Antibody mutations against a Roseobacteraceae DUF1127 domain-containing protein

A glycine in a loop between helices, flanked by an isoleucine and a leucine, is the landmark of this site on the DUF1127 domain-containing protein from Roseobacteraceae. The binder is an antibody Fv. All structures and effects described here come from computation, not from experiment.

Target sequence: MAYVSETPRVAGGFTPAWFSAMVEAYRIVRIRREAYRRTFNELSAMNDKELADIGLSSLMVRDIARQAAAMAA

Starting design: VH: QVQLVQSGAEVKKPGASVKVSCKASGYFFSRSLINWMRQAPGQGLEWMGWILTSVGVPTYADKFQGRVTFTLDTSISTAYMELSRLRSDDTAVYYCARWPFSGGDKKHYWGQGTLVTVSS VL: DVVMTQSPLSLPVTLGQPASISCRSSQSLPPSESPMTSHWYLQKPGQSPQLLIYLNSNRASGVPDRFSGSGSGTDFTLKISRVEAEDVGVYYCMQDFEITRTFGQGTKLEIK

This is the structural model for those sequences.
């Protein structure tokens, strides 16, 4: 007489891949926002002459801050 | 007196990386824009990008995006350029330059150049 | 990216004669009163480049009066009123109006 054995259950005990991806996406957004804000604030504290003295203009400030955010992560 | 002093010449094999240093001496490393250029033998100047020293923010020319990294060590007033996955056409003199137009000083300051040779 | 196109690429000049180098941008750059536009550099043999003219027409510190720059929009010119032996080298125009910077191809000035 043969007994039917039950199929073992697979237990998951680690972070799912979709959750890790969501955490990483959030981390990237935060890093990029901080890079934007820091760059924008530093350049906005400079007047037009100070910016020109380092080879920048006030018209570049937002574009540089966007580039900084894009490069941060 | 402002001076930019670069690290010495390097010989590298294809596929390697190189890291060139650019040490600023003088008063104004903070709030400066350090540009990186290169010049292949017998060729013109090519802009690679810049780094804003106040916040450590780089901008890279499209051609070098993904292969070049600019970093700083502000404690020793030094900027670094690292170029990875080197090819023979990366053989060039690499320059750092600072773009200041301070009050009475209407001069851009350039490093002496660093020859990087990539050969098998 | 703004492309800067120089002409001529080779410029042999008789000592004491004038020289003129042209640079054209692929898009209009601001006037010289703007803090950002075009600039001129000289790279003498064996040296790093040095600034000659900034903001189209202003001479850098220590640059002789025989060097002048002009132009606006897309067309820029460097002039040397009387070429001297120490003027030998490669001349580059450069724009810094955009986030990216671009150099012209260079003009090699030689004494005939």
């Amino acid at each position: 007489m043969a007994y039917v054995s039950e199929t073992p259950r697979v237990a998951g005990g680690f972070t799912p891949a979709w959750f890790s991806a969501m955490v990483e996406a959030y981390r990237i957004v935060r890093i990029r926002r901080e890079a934007y804000r820091r760059t924008f604030n530093e350049l906005s504290a400079m007047n037009d002459k100070e910016l020109a003295d380092i080879g920048l203009s006030s018209l570049m400030v937002r574009d540089i801050a966007r580039q900084a955010a894009a490069m941060a992560a | 007196q402002v001076q930019l002093v670069q690290s010495g010449a390097e010989v590298k094999k294809p596929g390697a990386s190189v890291k060139v240093s650019c040490k600023a001496s003088g008063y104004f490393f903070s709030r400066s824009l350090i540009n990186w250029m290169r010049q292949a033998p017998g060729q013109g100047l090519e802009w690679m990008g810049w780094i804003l020293t106040s916040v450590g923010v780089p901008t890279y020319a499209d051609k070098f995006q993904g292969r070049v990294t600019f970093t700083l060590d502000t404690s020793i007033s030094t900027a670094y350029m690292e170029l990875s996955r080197l090819r023979s056409d990366d053989t060039a003199v690499y320059y750092c330059a600072r773009w200041p137009f301070s009050g009475g000083d209407k001069k851009h300051y350039w490093g002496q150049g660093t020859l990087v040779t990539v050969s098998s | 990216d703004v492309v800067m196109t120089q002409s001529p690429l080779s410029l042999p000049v008789t000592l004491g004669q004038p020289a003129s180098i042209s640079c054209r941008s692929s898009q209009s750059l601001p006037p010289s009163e703007s803090p950002m536009t075009s600039h001129w550099y000289l790279q003498k043999p064996g040296q790093s480049p040095q600034l000659l003219i900034y903001l189209n027409s202003n001479r850098a510190s220590g640059v002789p009066d025989r060097f002048s720059g002009s132009g606006s929009g897309t067309d820029f010119t460097l002039k040397i009123s009387r070429v001297e032996a120490e003027d030998v080298g490669v001349y580059y125009c450069m724009q810094d109006f955009e986030i990216t910077r671009t150099f012209g191809q260079g003009t090699k000035l030689e004494i005939k």

Binder residues carry H: for the heavy chain or L: for the light chain, and target residues have no prefix. Numbering is sequential along each chain and follows no antibody scheme. Each variant is made from and compared with the reference, the best design so far.

H:S54L + H:F101I + L:R101S has a negative predicted effect. In the starting design, H:Ser54 lies against Glu42, H:Phe101 rests on Asp53 with a hydrogen bond between their backbones, and L:Arg101 bonds to the backbone of Gly55. Serine is probably too short to replace that arginine, but the variant has no reliable pose to show this.

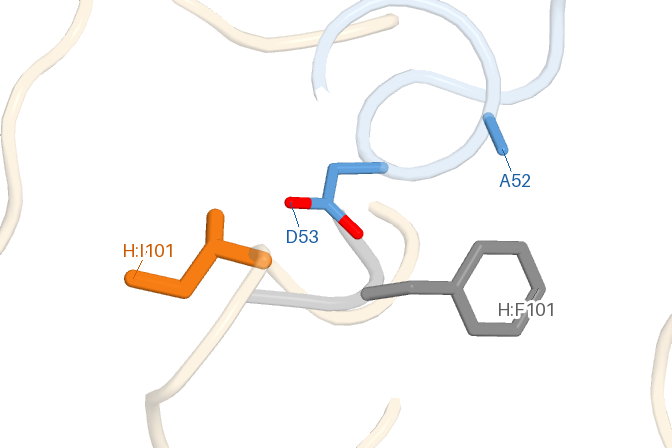
H:F101I near Ala52 and Asp53, overlaid on the reference pose, with the old side chain gray, the new one orange and target residues blue. Throughout, dashed lines are the polar contacts of just the one model drawn; only those that persist from model to model count as bonds in the text.

For H:L33W + H:T59H, the predicted effect is negative. H:Leu33 in CDR-H1 meets Leu56 in the reference, and H:Thr59 in CDR-H2 meets Gln67. The new contacts are uncertain, though tryptophan may be too bulky beside the target loop.

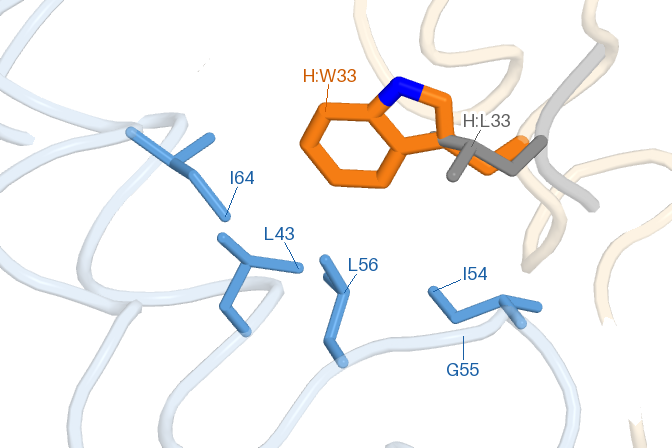
H:L33W with Leu43, Ile54, Leu56 and Ile64.

H:L52R + H:P58G also comes out negative. In CDR-H2, H:Leu52 sits against Leu43, while H:Pro58 only grazes Met71. The variant cannot be placed with confidence; a charge facing leucine and a more flexible backbone are both plausible costs.

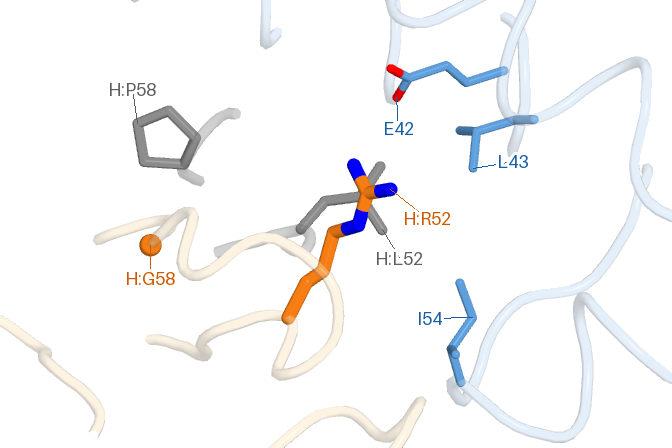
H:L52R + H:P58G with Glu42, Leu43 and Ile54.

With L:M36S + L:R101Q, the prediction is negative. L:Met36 in CDR-L1 covers Leu56 and Met60, and L:Arg101 in CDR-L3 reaches the Gly55 backbone. Both replacements are shorter and may fall short of these partners, although no dependable pose confirms it.

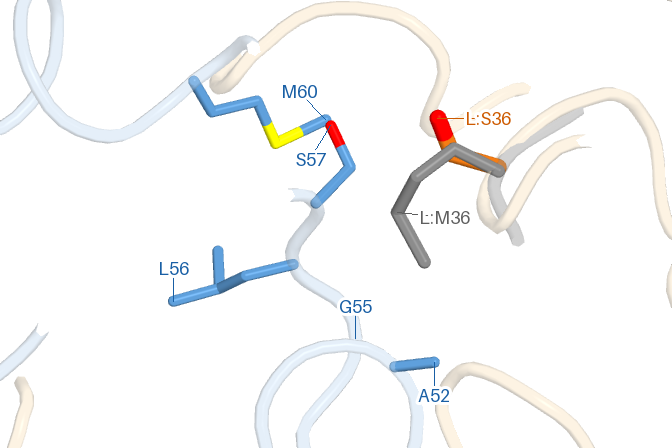
L:M36S overlaid on the reference pose, near Leu56, Ser57 and Met60.

H:W99A has a positive predicted effect and becomes the reference. The CDR-H3 tryptophan only skims Asp53, Ile54 and Gly55, and alanine still brushes Asp53 and Ile54. Elsewhere, H:Pro58 gains a backbone hydrogen bond to Gln67. Removing a large, little-used ring may let the antibody settle differently on the target.

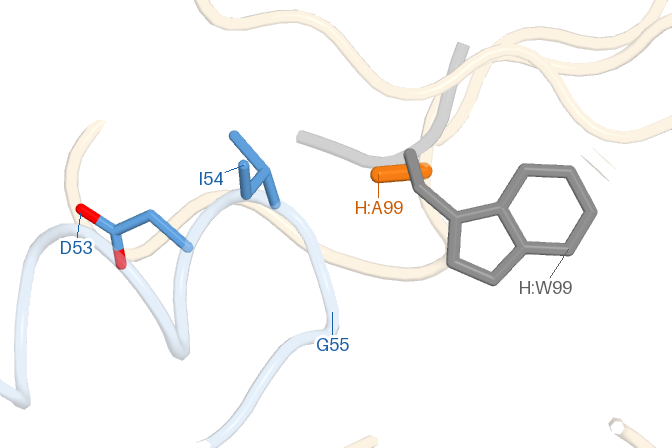
H:W99A beside Asp53, Ile54 and Gly55.

The predicted effect of H:R31I + H:F101Y + L:F97V is negative. In the current reference these positions make only glancing contacts: H:Arg31 with Ala45, Met46 and Ile54, H:Phe101 with Ala52 and Asp53, and L:Phe97 with Met60. The variant has no reliable pose, and such light contacts do not explain the loss.

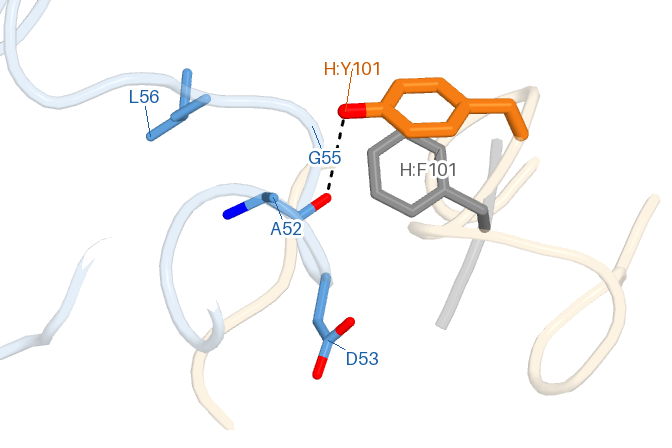
H:F101Y with Ala52, Asp53, Gly55 and Leu56.

H:R31K + L:P35N is predicted to be neutral and is not kept. Lysine preserves the positive charge and just reaches Ile54, while neither residue at L:35 steadily touches the target. The bond from H:Pro58 to Gln67 disappears without an evident net cost.

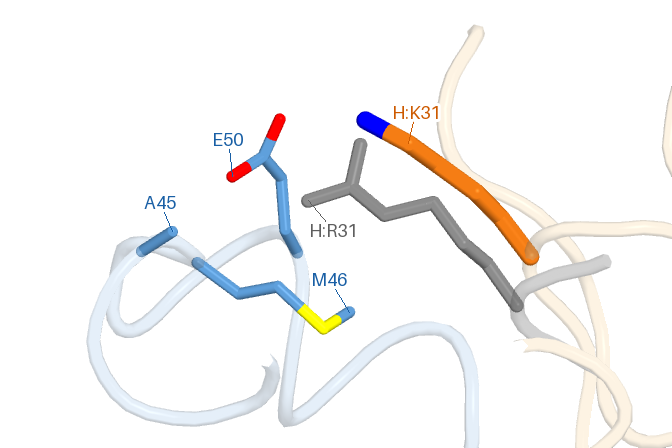
H:R31K with Ala45, Met46 and Glu50.

H:L52Q + L:S34R gives a strongly negative prediction. It puts a polar amide where H:Leu52 meets Leu43, and a long charged side chain where L:Ser34 grazes Leu59. Either could suit its hydrophobic neighbour poorly, but the new arrangement is uncertain.

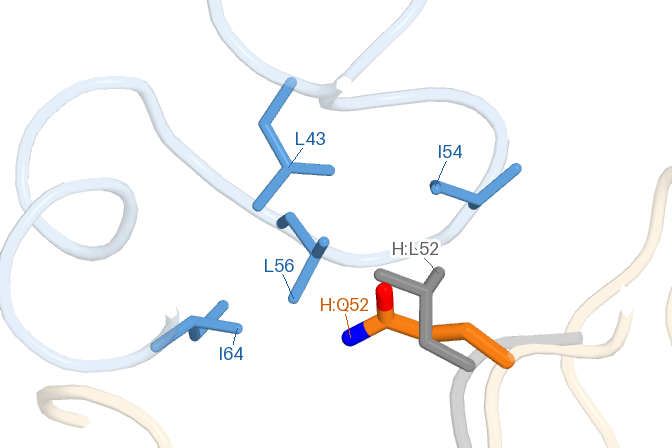
H:L52Q overlaid on the reference pose, with Leu43, Ile54, Leu56 and Ile64.

For H:V55T, the predicted effect is negative. The CDR-H2 valine lies against Thr39 and Glu42, whereas threonine keeps only Glu42, and H:Pro58 loses its bond to Gln67. In this setting, the hydroxyl seems to give up a methyl group's packing without finding a partner.

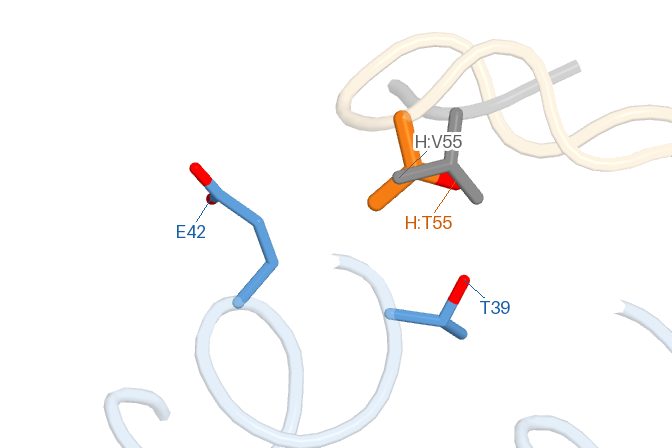
H:V55T beside Thr39 and Glu42.

H:F101L leaves the prediction about unchanged, and the reference stays. Phenylalanine brushes Ala52 and Asp53, and leucine brushes Asp53 alone, which suggests that the aromatic ring contributes little here.

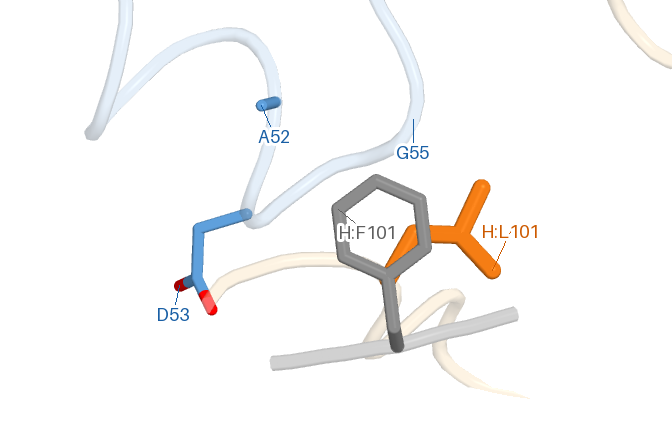
H:F101L with Ala52, Asp53 and Gly55.

H:R31Y + H:L52K + L:I99R has a strongly negative predicted effect. H:Arg31 is only loosely engaged in the reference, but H:Leu52 contacts Leu43, and L:Ile99 in CDR-L3 nestles against Met60, Asp63 and Ile64. Placing charges in these largely hydrophobic contacts is a likely cause, though the variant yields no trustworthy pose.

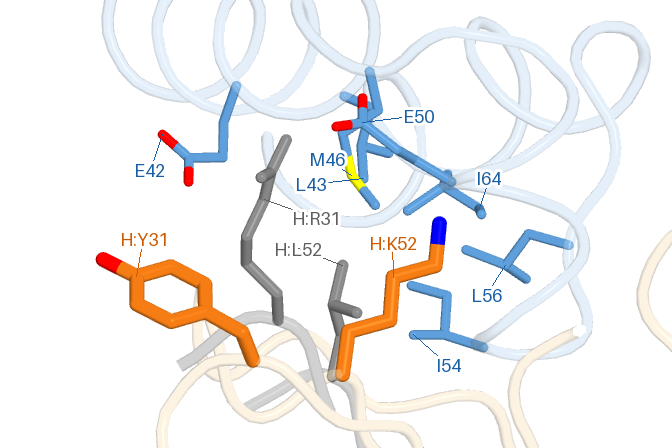
H:R31Y + H:L52K overlaid on the reference pose, with Glu42, Leu43, Met46 and Glu50.

The prediction for H:I34V is neutral, so the mutation is not carried forward. Neither side chain at this CDR-H1 position makes lasting contact with the target, consistent with a small trim going unnoticed.

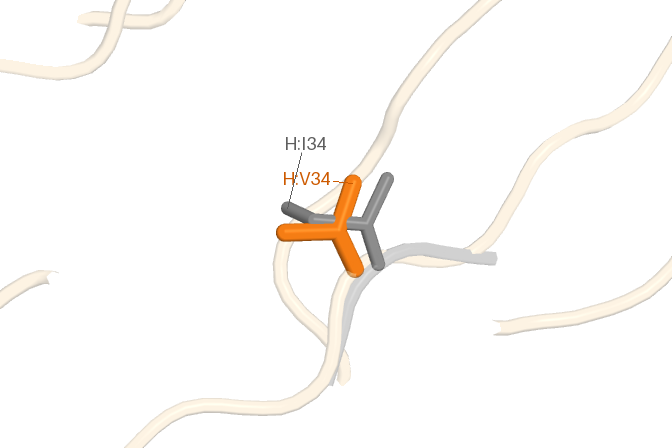
H:I34V, with no target residue close enough to draw.

H:P58T + H:F101L + H:G103Y has a positive predicted effect, and all three mutations enter the reference. H:Thr58 retains proline's backbone bond to Gln67 and its contact with Met71. H:Leu101 grazes Asp53, and H:Tyr103 lightly touches Lys49 as well as Asp53. Nearby, H:Val57 comes to rest on Gln67, while H:Thr59 loses its hydrogen bond to that residue. Since H:F101L alone is neutral, the gain probably involves one or both of the other mutations.

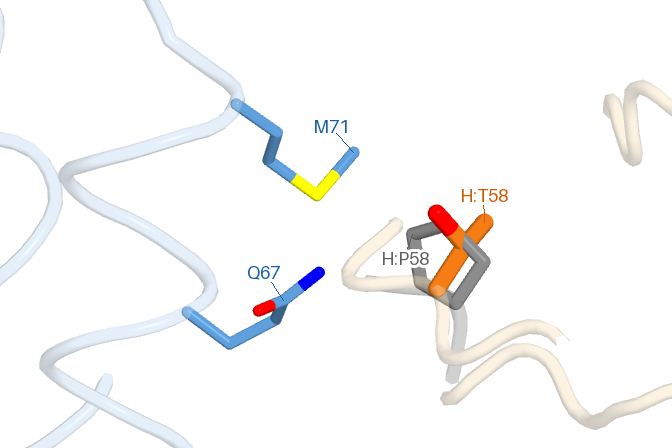
H:P58T beside Gln67 and Met71.

With H:L52F + L:P31F, the predicted effect is positive, and both are kept. Where leucine meets only Leu43, H:Phe52 spreads across Glu42, Leu43, Met46 and Ile54. L:Phe31 reaches Asp63 from a position that had no steady contact. H:Thr59 regains its bond to Gln67, and the backbones of H:Leu101 and Asp53 form a hydrogen bond. The rings plausibly fill unused space, but their contributions cannot be separated.

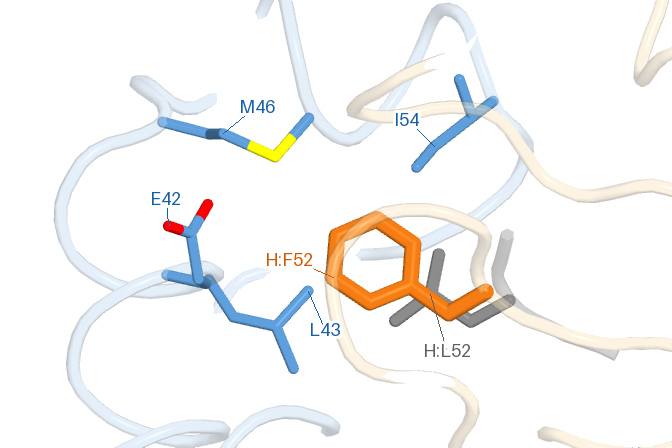
H:L52F among Glu42, Leu43, Met46 and Ile54.

H:V55T, made again on this newer reference, has a positive predicted effect and is adopted. Valine lies against Arg38, Thr39 and Glu42; threonine keeps the latter two and donates or accepts a hydrogen bond with Thr39. L:Glu33 also gains contact with Leu59, while H:Phe52 leaves Met46. The intervening mutations may have positioned the loop so that the hydroxyl now has a partner, which would explain the reversal.

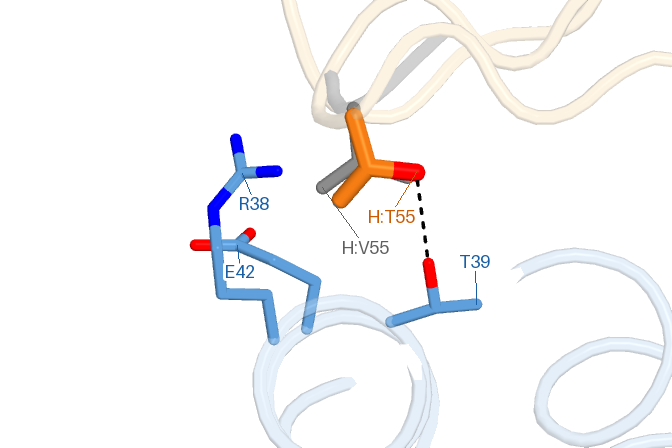
H:V55T with Arg38, Thr39 and Glu42.

The predicted effect of H:L33K + H:T55V is strongly negative. Lysine replaces a leucine seated on Ile54 and Leu56, and valine removes the hydroxyl beside Thr39. No reliable pose emerges. The reversion alone would only restore the previous reference, so the size of the loss suggests that a charge at H:33 is poorly tolerated.

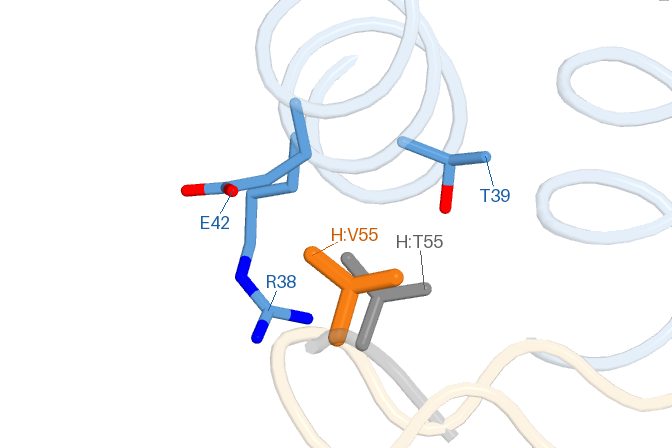
H:T55V overlaid on the reference pose, with Arg38, Thr39 and Glu42.

H:S54Y + H:T58H + L:F31K is strongly negative in the prediction. H:Tyr54 meets Glu42 just as serine does, and H:His58 keeps Met71 but lacks the backbone bond to Gln67. L:Phe31 rests on Met60 in this reference, whereas lysine finds no steady partner, and L:Ile99 loses Met60 too. Uncovering Met60 and losing the Gln67 bond may both contribute.

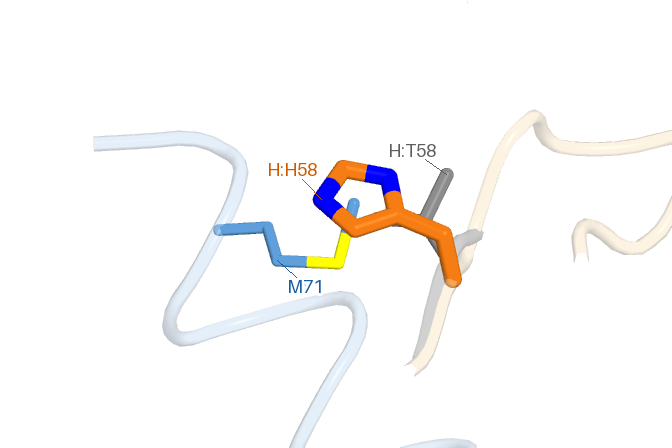
H:T58H beside Met71.

The best design overall carries H:L52F + H:V55T + H:P58T + H:W99A + H:F101L + H:G103Y + L:P31F. Relative to the start, the predicted effect is strongly positive, and the interface is modelled with confidence.

Final design: VH: QVQLVQSGAEVKKPGASVKVSCKASGYFFSRSLINWMRQAPGQGLEWMGWIFTSTGVTTYADKFQGRVTFTLDTSISTAYMELSRLRSDDTAVYYCARAPLSYGDKKHYWGQGTLVTVSS VL: DVVMTQSPLSLPVTLGQPASISCRSSQSLPFSESPMTSHWYLQKPGQSPQLLIYLNSNRASGVPDRFSGSGSGTDFTLKISRVEAEDVGVYYCMQDFEITRTFGQGTKLEIK

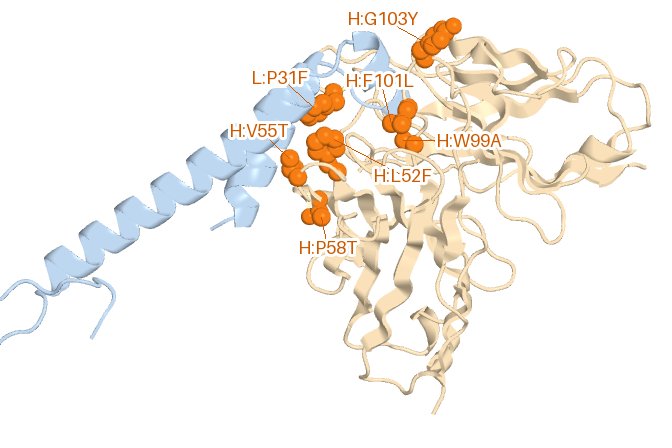
The final complex, with the target pale blue, the binder pale orange and the side chains that differ from the start as orange spheres.

Against this target, the predictions favor hydrophobic side chains over the nonpolar parts of the helices and loop. H:Phe52 covers Leu43, H:Leu33 covers Ile54 and Leu56, H:Trp50 and H:Val57 meet Ile64, and L:Phe31 and L:Ile99 meet Met60. At H:99, next to Ile54, a small alanine is preferred to tryptophan.

Polar contacts complete the modelled interface, although most are not tested individually. H:Arg31 forms a salt bridge with Glu42, and H:Lys106 forms one with Asp53 despite the like charge of nearby Lys49. L:Arg101 bonds to the Gly55 backbone, L:Ser34 to Ser57, and the H:Thr58 backbone to Gln67. Threonine at H:55 is favored only in the setting where it bonds to Thr39.

The predictions argue against charged or polar residues at H:52, positive charges at H:33, L:31 and L:99, tryptophan at H:33, bulky residues at H:54, and shorter replacements for L:Arg101. Each of these cautions is inferred from variants with several mutations.